The target is the sigma subunit of an AP complex, one of the adaptors that sort cargo into transport vesicles; this vertebrate sequence may cover only part of it. The site combines a proline-bearing loop, the face of a helix and several acidic side chains.

Target sequence: MQFMLLFSRQGKLRLQKWYVPLSDKEKKKITRELVQTMLAQKPKMCSFLEWCDLKIVYKRYASLYFCCAIEDQDNELITLEIIHRYVELLDKYFGSVSNSSIVF

The binder is a nanobody, starting as: QVQLVESGGGLVQAGGSLRLSCAASGSVSRIPRMGWYRQAPGKQREVVATSLSDGGINYADSVKGRFTISRDNDKNTVDLQMNNLKPEDTADYYCRALALLKSSRLRLYWGQGTQVTVSS

Predicted complex (target, then binder):
Amino acid sequence: MQFMLLFSRQGKLRLQKWYVPLSDKEKKKITRELVQTMLAQKPKMCSFLEWCDLKIVYKRYASLYFCCAIEDQDNELITLEIIHRYVELLDKYFGSVSNSSIVF
Amino acid sequence: QVQLVESGGGLVQAGGSLRLSCAASGSVSRIPRMGWYRQAPGKQREVVATSLSDGGINYADSVKGRFTISRDNDKNTVDLQMNNLKPEDTADYYCRALALLKSSRLRLYWGQGTQVTVSS
Repeated sequence: MQFMLLFSRQGKLRLQKWYVPLSDKEKKKITRELVQTMLAQKPKMCSFLEWCDLKIVYKRYASLYFCCAIEDQDNELITLEIIHRYVELLDKYFGSVSNSSIVF
Repeated sequence: QVQLVESGGGLVQAGGSLRLSCAASGSVSRIPRMGWYRQAPGKQREVVATSLSDGGINYADSVKGRFTISRDNDKNTVDLQMNNLKPEDTADYYCRALALLKSSRLRLYWGQGTQVTVSS
């Protein structure tokens, strides 16, 4: 896993976790380009996207997108399970991340 | 464009040592992650060792204590010192990098590979 992003449907970044050492400027540029790419595509509840030789595994929630960047050899289904567990934890501690309208 | 070139493979007797080297060249700003993978005949490619540009290092359990990864961020090189080699270490060894290009894009690269053969 290279990074995880949580952002609003309007493109506002809510959370980020990076597993590669990048500068803040580099992270901002990558985040902006990826978020713009994801918001420009047709709405899906979850999918896989090839972006800059990475696989982007994501789930769409009513107010938010949660995505992970992984390598082509990594397991997409395990990554979706990680996203689901992370959102459950966020919902417990911060409320409303996983509202009732978020469905596959 | 970024190119990864491996060197240092060859034939060695069990218990011996080899040092693999990988150099990255081209339009690269820096390389946040470099590492070594291997593929034995009839097996899937597996991670051997990974080096982050901030000093983070990980090893496969099968090579811990025998292999040492090191990198030079200024030269964009990564080396793998392989000690106490076993016949099970026989494989094609591949350099892999997650590079940040001068265009500020992240890209993944493989080297062409270098063959390591460990005779008993």

Every structure and outcome here is computed, not measured, so each verdict on binding is a prediction. Numbering runs sequentially along each chain, without an antibody scheme. All changes are in the binder, and target residues are marked as such.

## Trial 1: Across three loops

Q: CDR1's R33 forms a salt bridge with target E71, and CDR2's L52 touches target P21. In CDR3, L100 meets target E26, and L108 meets target D53, L54 and E71. What do R33L, L52E, L100N and L108F do together?

A: Predicted affinity decreases sharply, and no reliable binding arrangement emerges. Losing a charge pair and two hydrophobic side chains may be responsible, but no single change can be blamed.

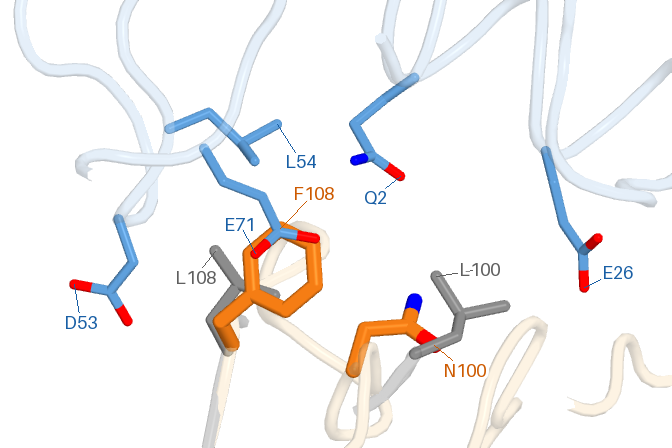
L108F and L100N laid onto the earlier pose near target Q2, E26, D53, L54 and E71, with old side chains gray, new ones orange and target residues blue. Throughout, dashed lines are the polar contacts of just the one model drawn; the text counts only contacts that most of the models share.

## Trial 2: A leucine isomer

Q: L52 rests against target P21. Does L52I matter?

A: It gives a poorer predicted binder. I52 keeps that contact, but P32 leaves target P21 and L22, and L98 leaves target V20. Branching nearer the backbone may shift the fit, outweighing new contacts with target Q2, K29 and Q73.

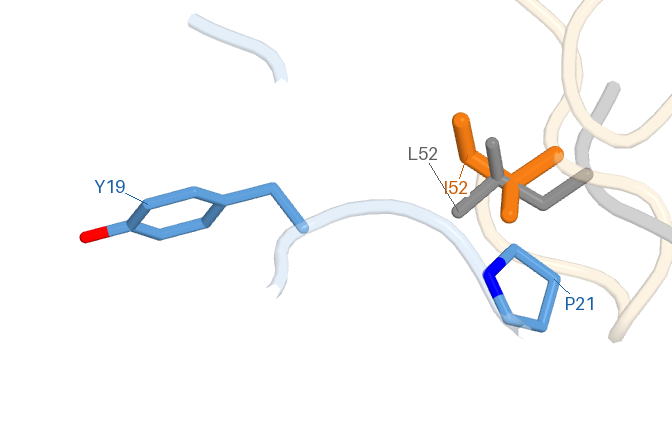
L52I beside target Y19 and P21.

## Trial 3: Tryptophan at 108

Q: L108 lies against target D53, L54 and E71. How does L108W fare?

A: Predicted affinity is about unchanged. W108 keeps only target E71, while framework Y37 gains a hydrogen bond to that residue, perhaps compensating. The change is not kept.

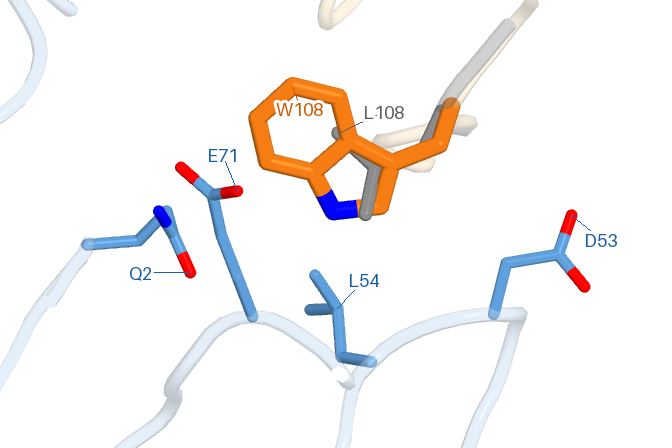
L108W among target Q2, D53, L54 and E71.

## Trial 4: Along CDR3

Q: L98, L100 and L106 touch target V20, E26 and I30 respectively, and R107 touches target C52 and pairs with target D53. What about L98Y, L100M, L106I and R107Q?

A: The set is disfavored by the calculation. The first three keep their partners, and Y98 adds target Q2. Q107 still touches target D53 but loses the salt bridge and target C52, though its share of the decline is unknown.

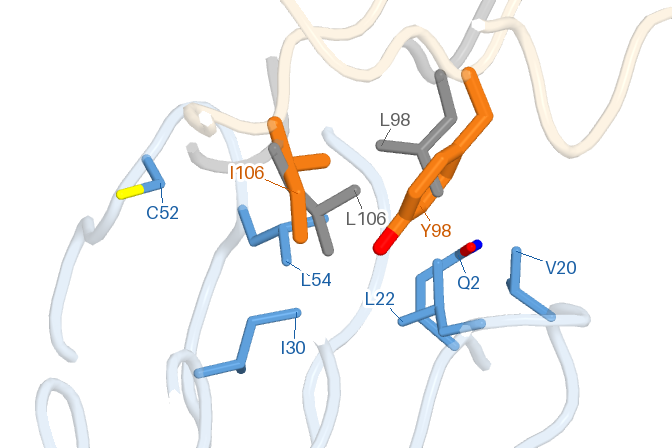
L106I and L98Y near target Q2, V20, I30 and L54.

## Trial 5: A ring in CDR2

Q: D54 sits against target P21. What follows from D54F?

A: Predicted affinity decreases. Aromatic rings often stack well on proline, and F54 does reach it, but P32 loses target P21 and L98 loses target V20. The added bulk may displace these other contacts.

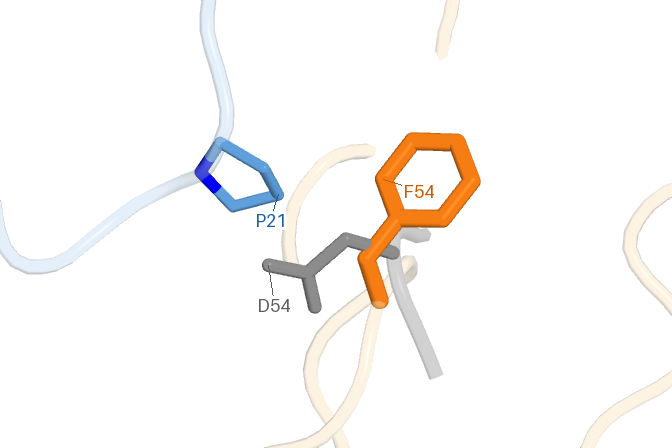
D54F beside target P21.

## Trial 6: Valine in CDR1

Q: R30 hydrogen-bonds to the backbone of target P21 and forms a salt bridge with target E26. What does R30V do?

A: The prediction hardly moves, and R30 stays. V30 only grazes target L22 and E26, suggesting that the arginine's bonds add little overall, as is common when water competes for them.

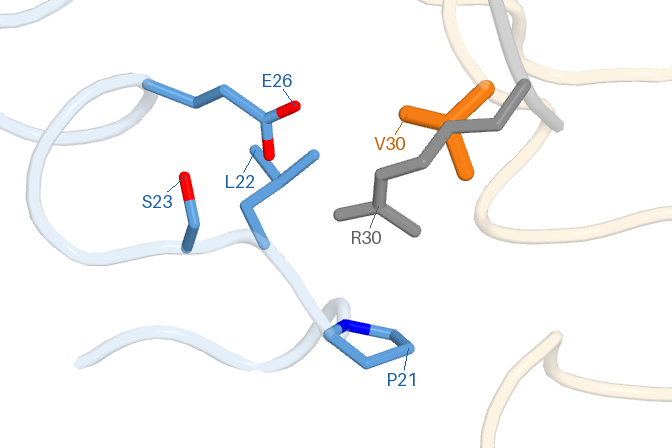
R30V near target P21, L22, S23 and E26.

## Trial 7: Proline at 96

Q: At the base of CDR3, R96 forms salt bridges with target E71 and D72. How does R96P compare?

A: It is a far poorer predicted binder, which cannot be placed confidently on the target. Proline offers these acids no hydrogen bond and may also distort the backbone leading into the loop.

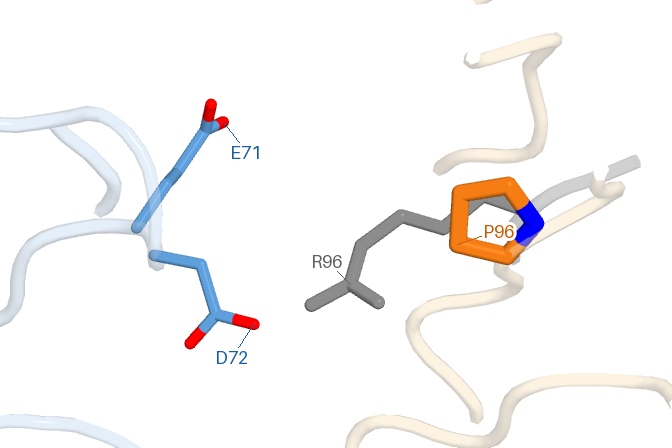
R96P with target E71 and D72.

## Trial 8: Three arginines and a proline

Q: R30, R33 and R107 pair with target E26, E71 and D53 respectively, while P32 touches target P21 and L22. What comes of R30K, P32A, R33H and R107L?

A: The calculation strongly disfavors them and finds no dependable pose. Reduced positive charge and a looser CDR1 could both contribute.

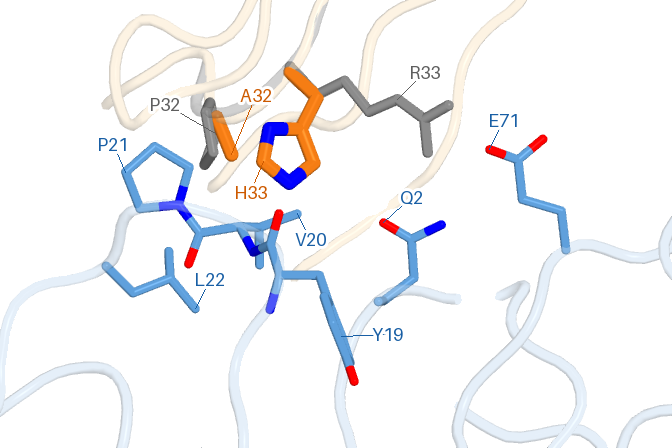
R33H and P32A laid onto the earlier pose near target Q2, P21, L22 and E71.

## Trial 9: Positions 104 to 108

Q: S104 touches target K29, L106 touches target I30, and R107 and L108 together cover target C52, D53, L54 and E71. What happens with S104Y, L106A, R107N and L108Y?

A: Predicted affinity decreases steeply. With no trustworthy pose, contacts cannot tell us which change is at fault.

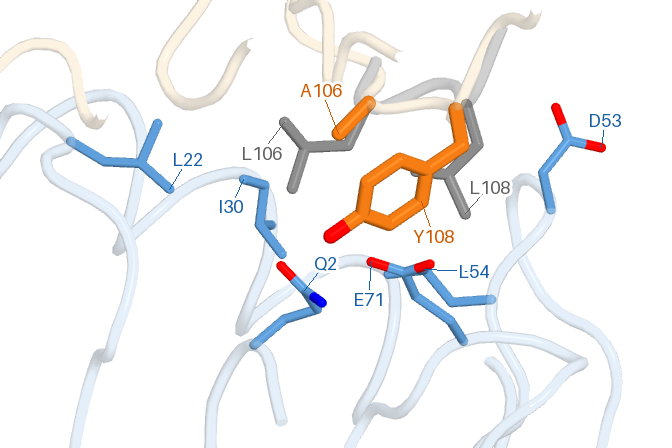
L108Y and L106A laid onto the earlier pose near target I30, D53, L54 and E71.

## Trial 10: Isoleucine at 104

Q: S104 meets the target helix at K29. What does S104I do?

A: Predicted affinity increases, making this the best design so far. I104 spans target E26 and K29, and S103 gains a backbone hydrogen bond to target K29. Charged residues have nonpolar stems, which isoleucine probably covers better than serine.

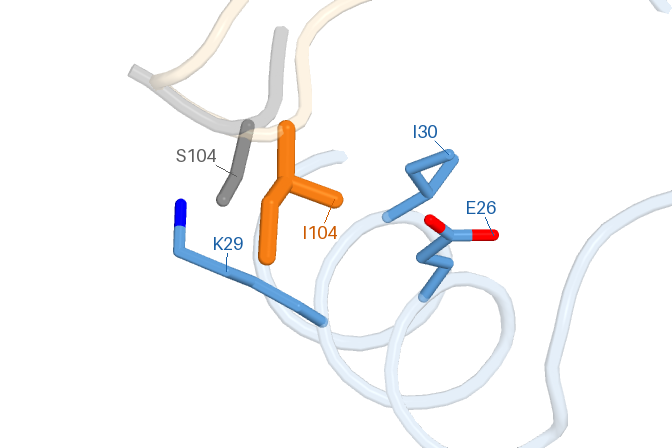
S104I beside target E26, K29 and I30.

## Trial 11: Histidine at 108

Q: With I104 carried forward, L108 still touches target D53, L54 and E71. How does L108H fare?

A: It is disfavored by the calculation. H108 trades that packing for a hydrogen bond to target Q2, while R33 loses its own bond to that glutamine and S103 its bond to target K29. One new polar contact apparently cannot repay those losses.

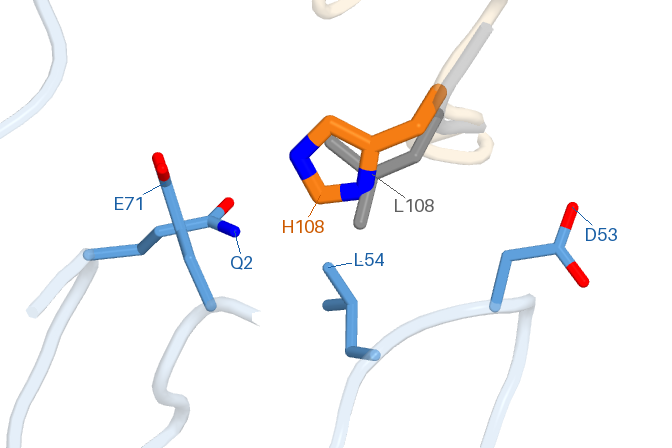
L108H among target Q2, D53, L54 and E71.

## Trial 12: Valine at 108

Q: What if L108V shortens the leucine facing those same three target residues?

A: The result is a poorer predicted binder. V108 reaches only target D53, and R96 loses its salt bridge to target D72 while settling against target E71. The branched valine may alter how the loop sits.

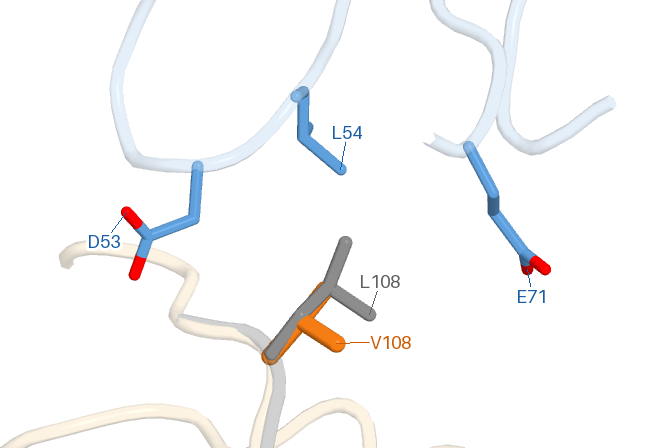
L108V near target D53, L54 and E71.

## Trial 13: Histidine at 96

Q: R96 pairs with target E71 and D72. What is the effect of R96H?

A: The calculation favors it, and it joins S104I in the best design so far. H96 both hydrogen-bonds to target E71 and lies against it. A compact polar ring may fit better than flexible arginine, while supplying a bond that proline cannot.

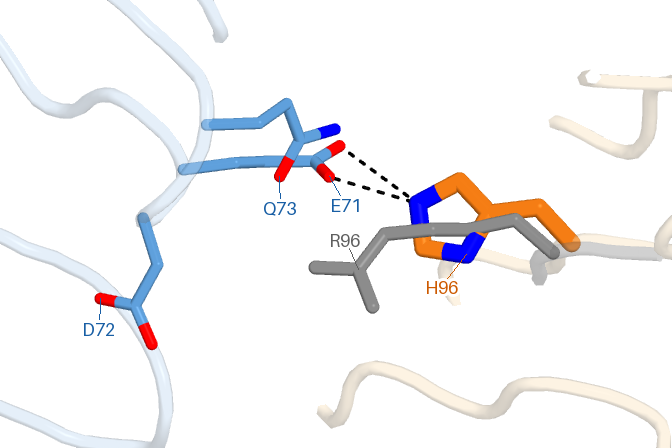
R96H beside target E71, D72 and Q73.

## Trial 14: Charges and alanines

Q: R33 bonds with target Q2 and E71, S103 now has no consistent partner, and R107 pairs with target D53. L108 adds a backbone hydrogen bond to target D53 to its usual packing. What do R33K, S103D, R107A and L108A do?

A: They give a better predicted binder, and all four are kept. K33 retains the salt bridge to target E71, and D103 makes a backbone hydrogen bond to target K29. A107 only brushes target D53, but A108 keeps the backbone bond. L98 moves from target V20 to Q2, and framework W110 meets target Q73, although H96 loses its packing and R105 its salt bridge to target E33.

Smaller side chains may let CDR3 reseat itself, but no single change can take the credit.

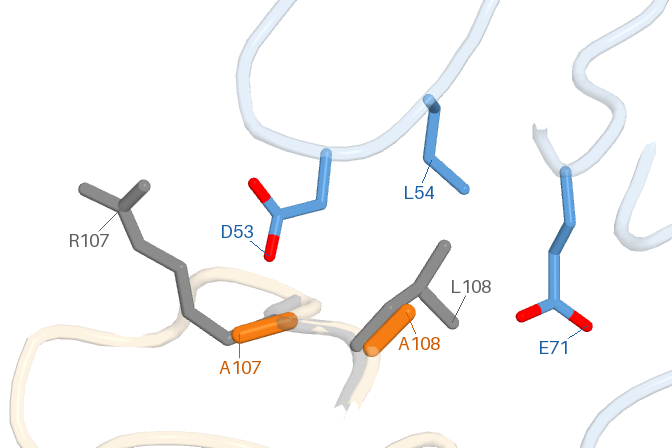
L108A and R107A near target D53, L54 and E71.

## Trial 15: Phenylalanine at 52

Q: L52 still contacts target P21. What about L52F?

A: Predicted affinity stays level, and leucine remains. F52 touches the same proline, so the larger ring seems to add nothing.

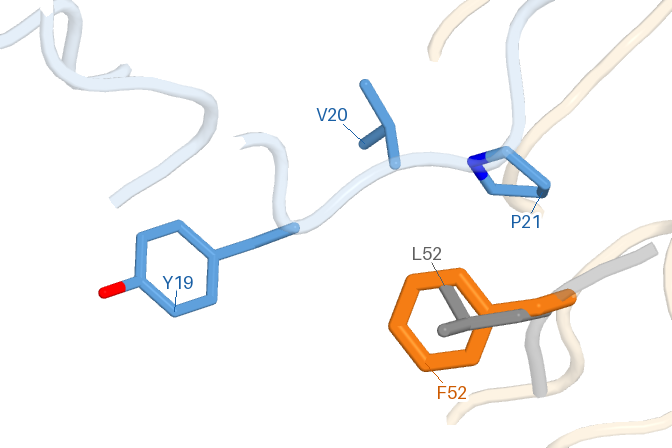
L52F beside target Y19, V20 and P21.

## Trial 16: Phenylalanine at 105

Q: R105 leans on target C52. How does R105F compare?

A: It is heavily disfavored by the calculation. F105 scarcely reaches target C52, D103 loses its bond to target K29, and I104 leaves target E26 and I30. The arginine probably helps hold this stretch against the helix.

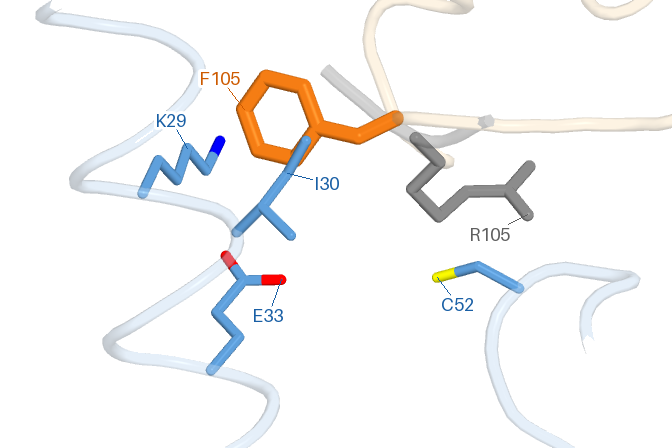
R105F near target K29, I30, E33 and C52.

## Trial 17: CDR2 and two reversions

Q: D54 touches target P21, N58 has no regular partner, and H96 and D103 bond to target E71 and K29 respectively. What follows from D54N, N58D, H96R and D103S?

A: Predicted affinity decreases greatly. The four positions have the same partners as before, with R96 forming a salt bridge. Elsewhere, L100 loses target L22, I104 loses target I30, and A108 loses its backbone bond to target D53. This suggests that CDR3 shifts, though the cause is not isolated.

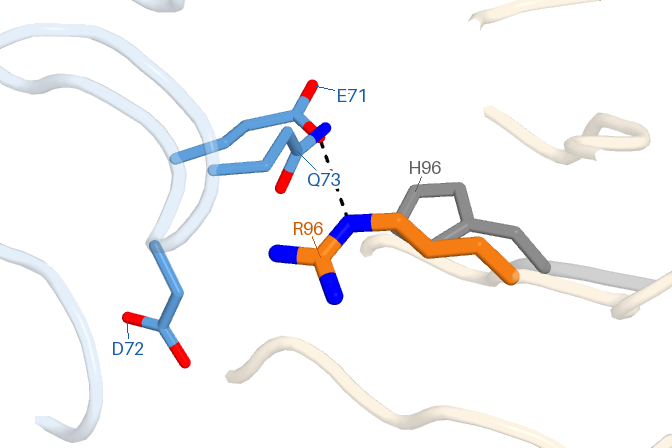
H96R beside target E71, D72 and Q73.

## The overall best design

Trial 14 gives the best design, a far better predicted binder than the start. It carries R33K, R96H, S103D, S104I, R107A and L108A.

Final sequence: QVQLVESGGGLVQAGGSLRLSCAASGSVSRIPKMGWYRQAPGKQREVVATSLSDGGINYADSVKGRFTISRDNDKNTVDLQMNNLKPEDTADYYCHALALLKDIRLAAYWGQGTQVTVSS

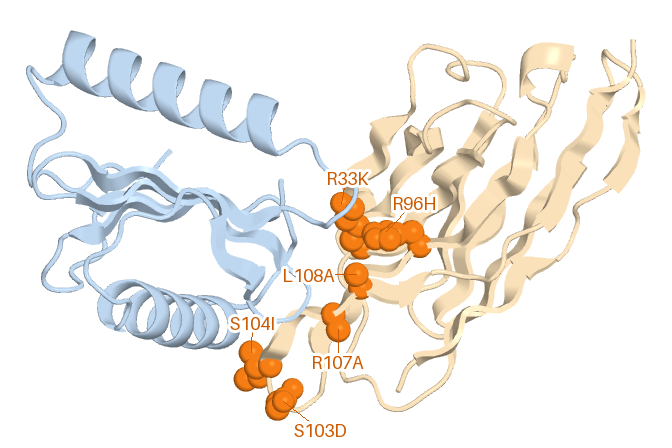
The final complex, with the target pale blue, the binder pale orange and side chains that differ from the start as orange spheres.

## What this target wants

The predictions favor a CDR3 seated against the target helix, with hydrophobic I104 across target E26, K29 and I30, supported by L100, D103's backbone bond and R105 on target C52. At target E71 they favor hydrogen-bond donors: histidine at 96 and a positive residue at 33. Alanines at 107 and 108 work within the combination tested, which preserves the backbone bond to target D53.

P32, L52 and D54 surround target P21, where extra bulk brings no predicted gain, and framework Y37 and W110 meet target Q73.

The calculations argue against proline at 96, phenylalanine at 54 or 105, isoleucine at 52, and histidine or valine at 108. Salt bridges alone are a poor guide here: the favored design gives up several, and the fit of the whole loop appears to matter more.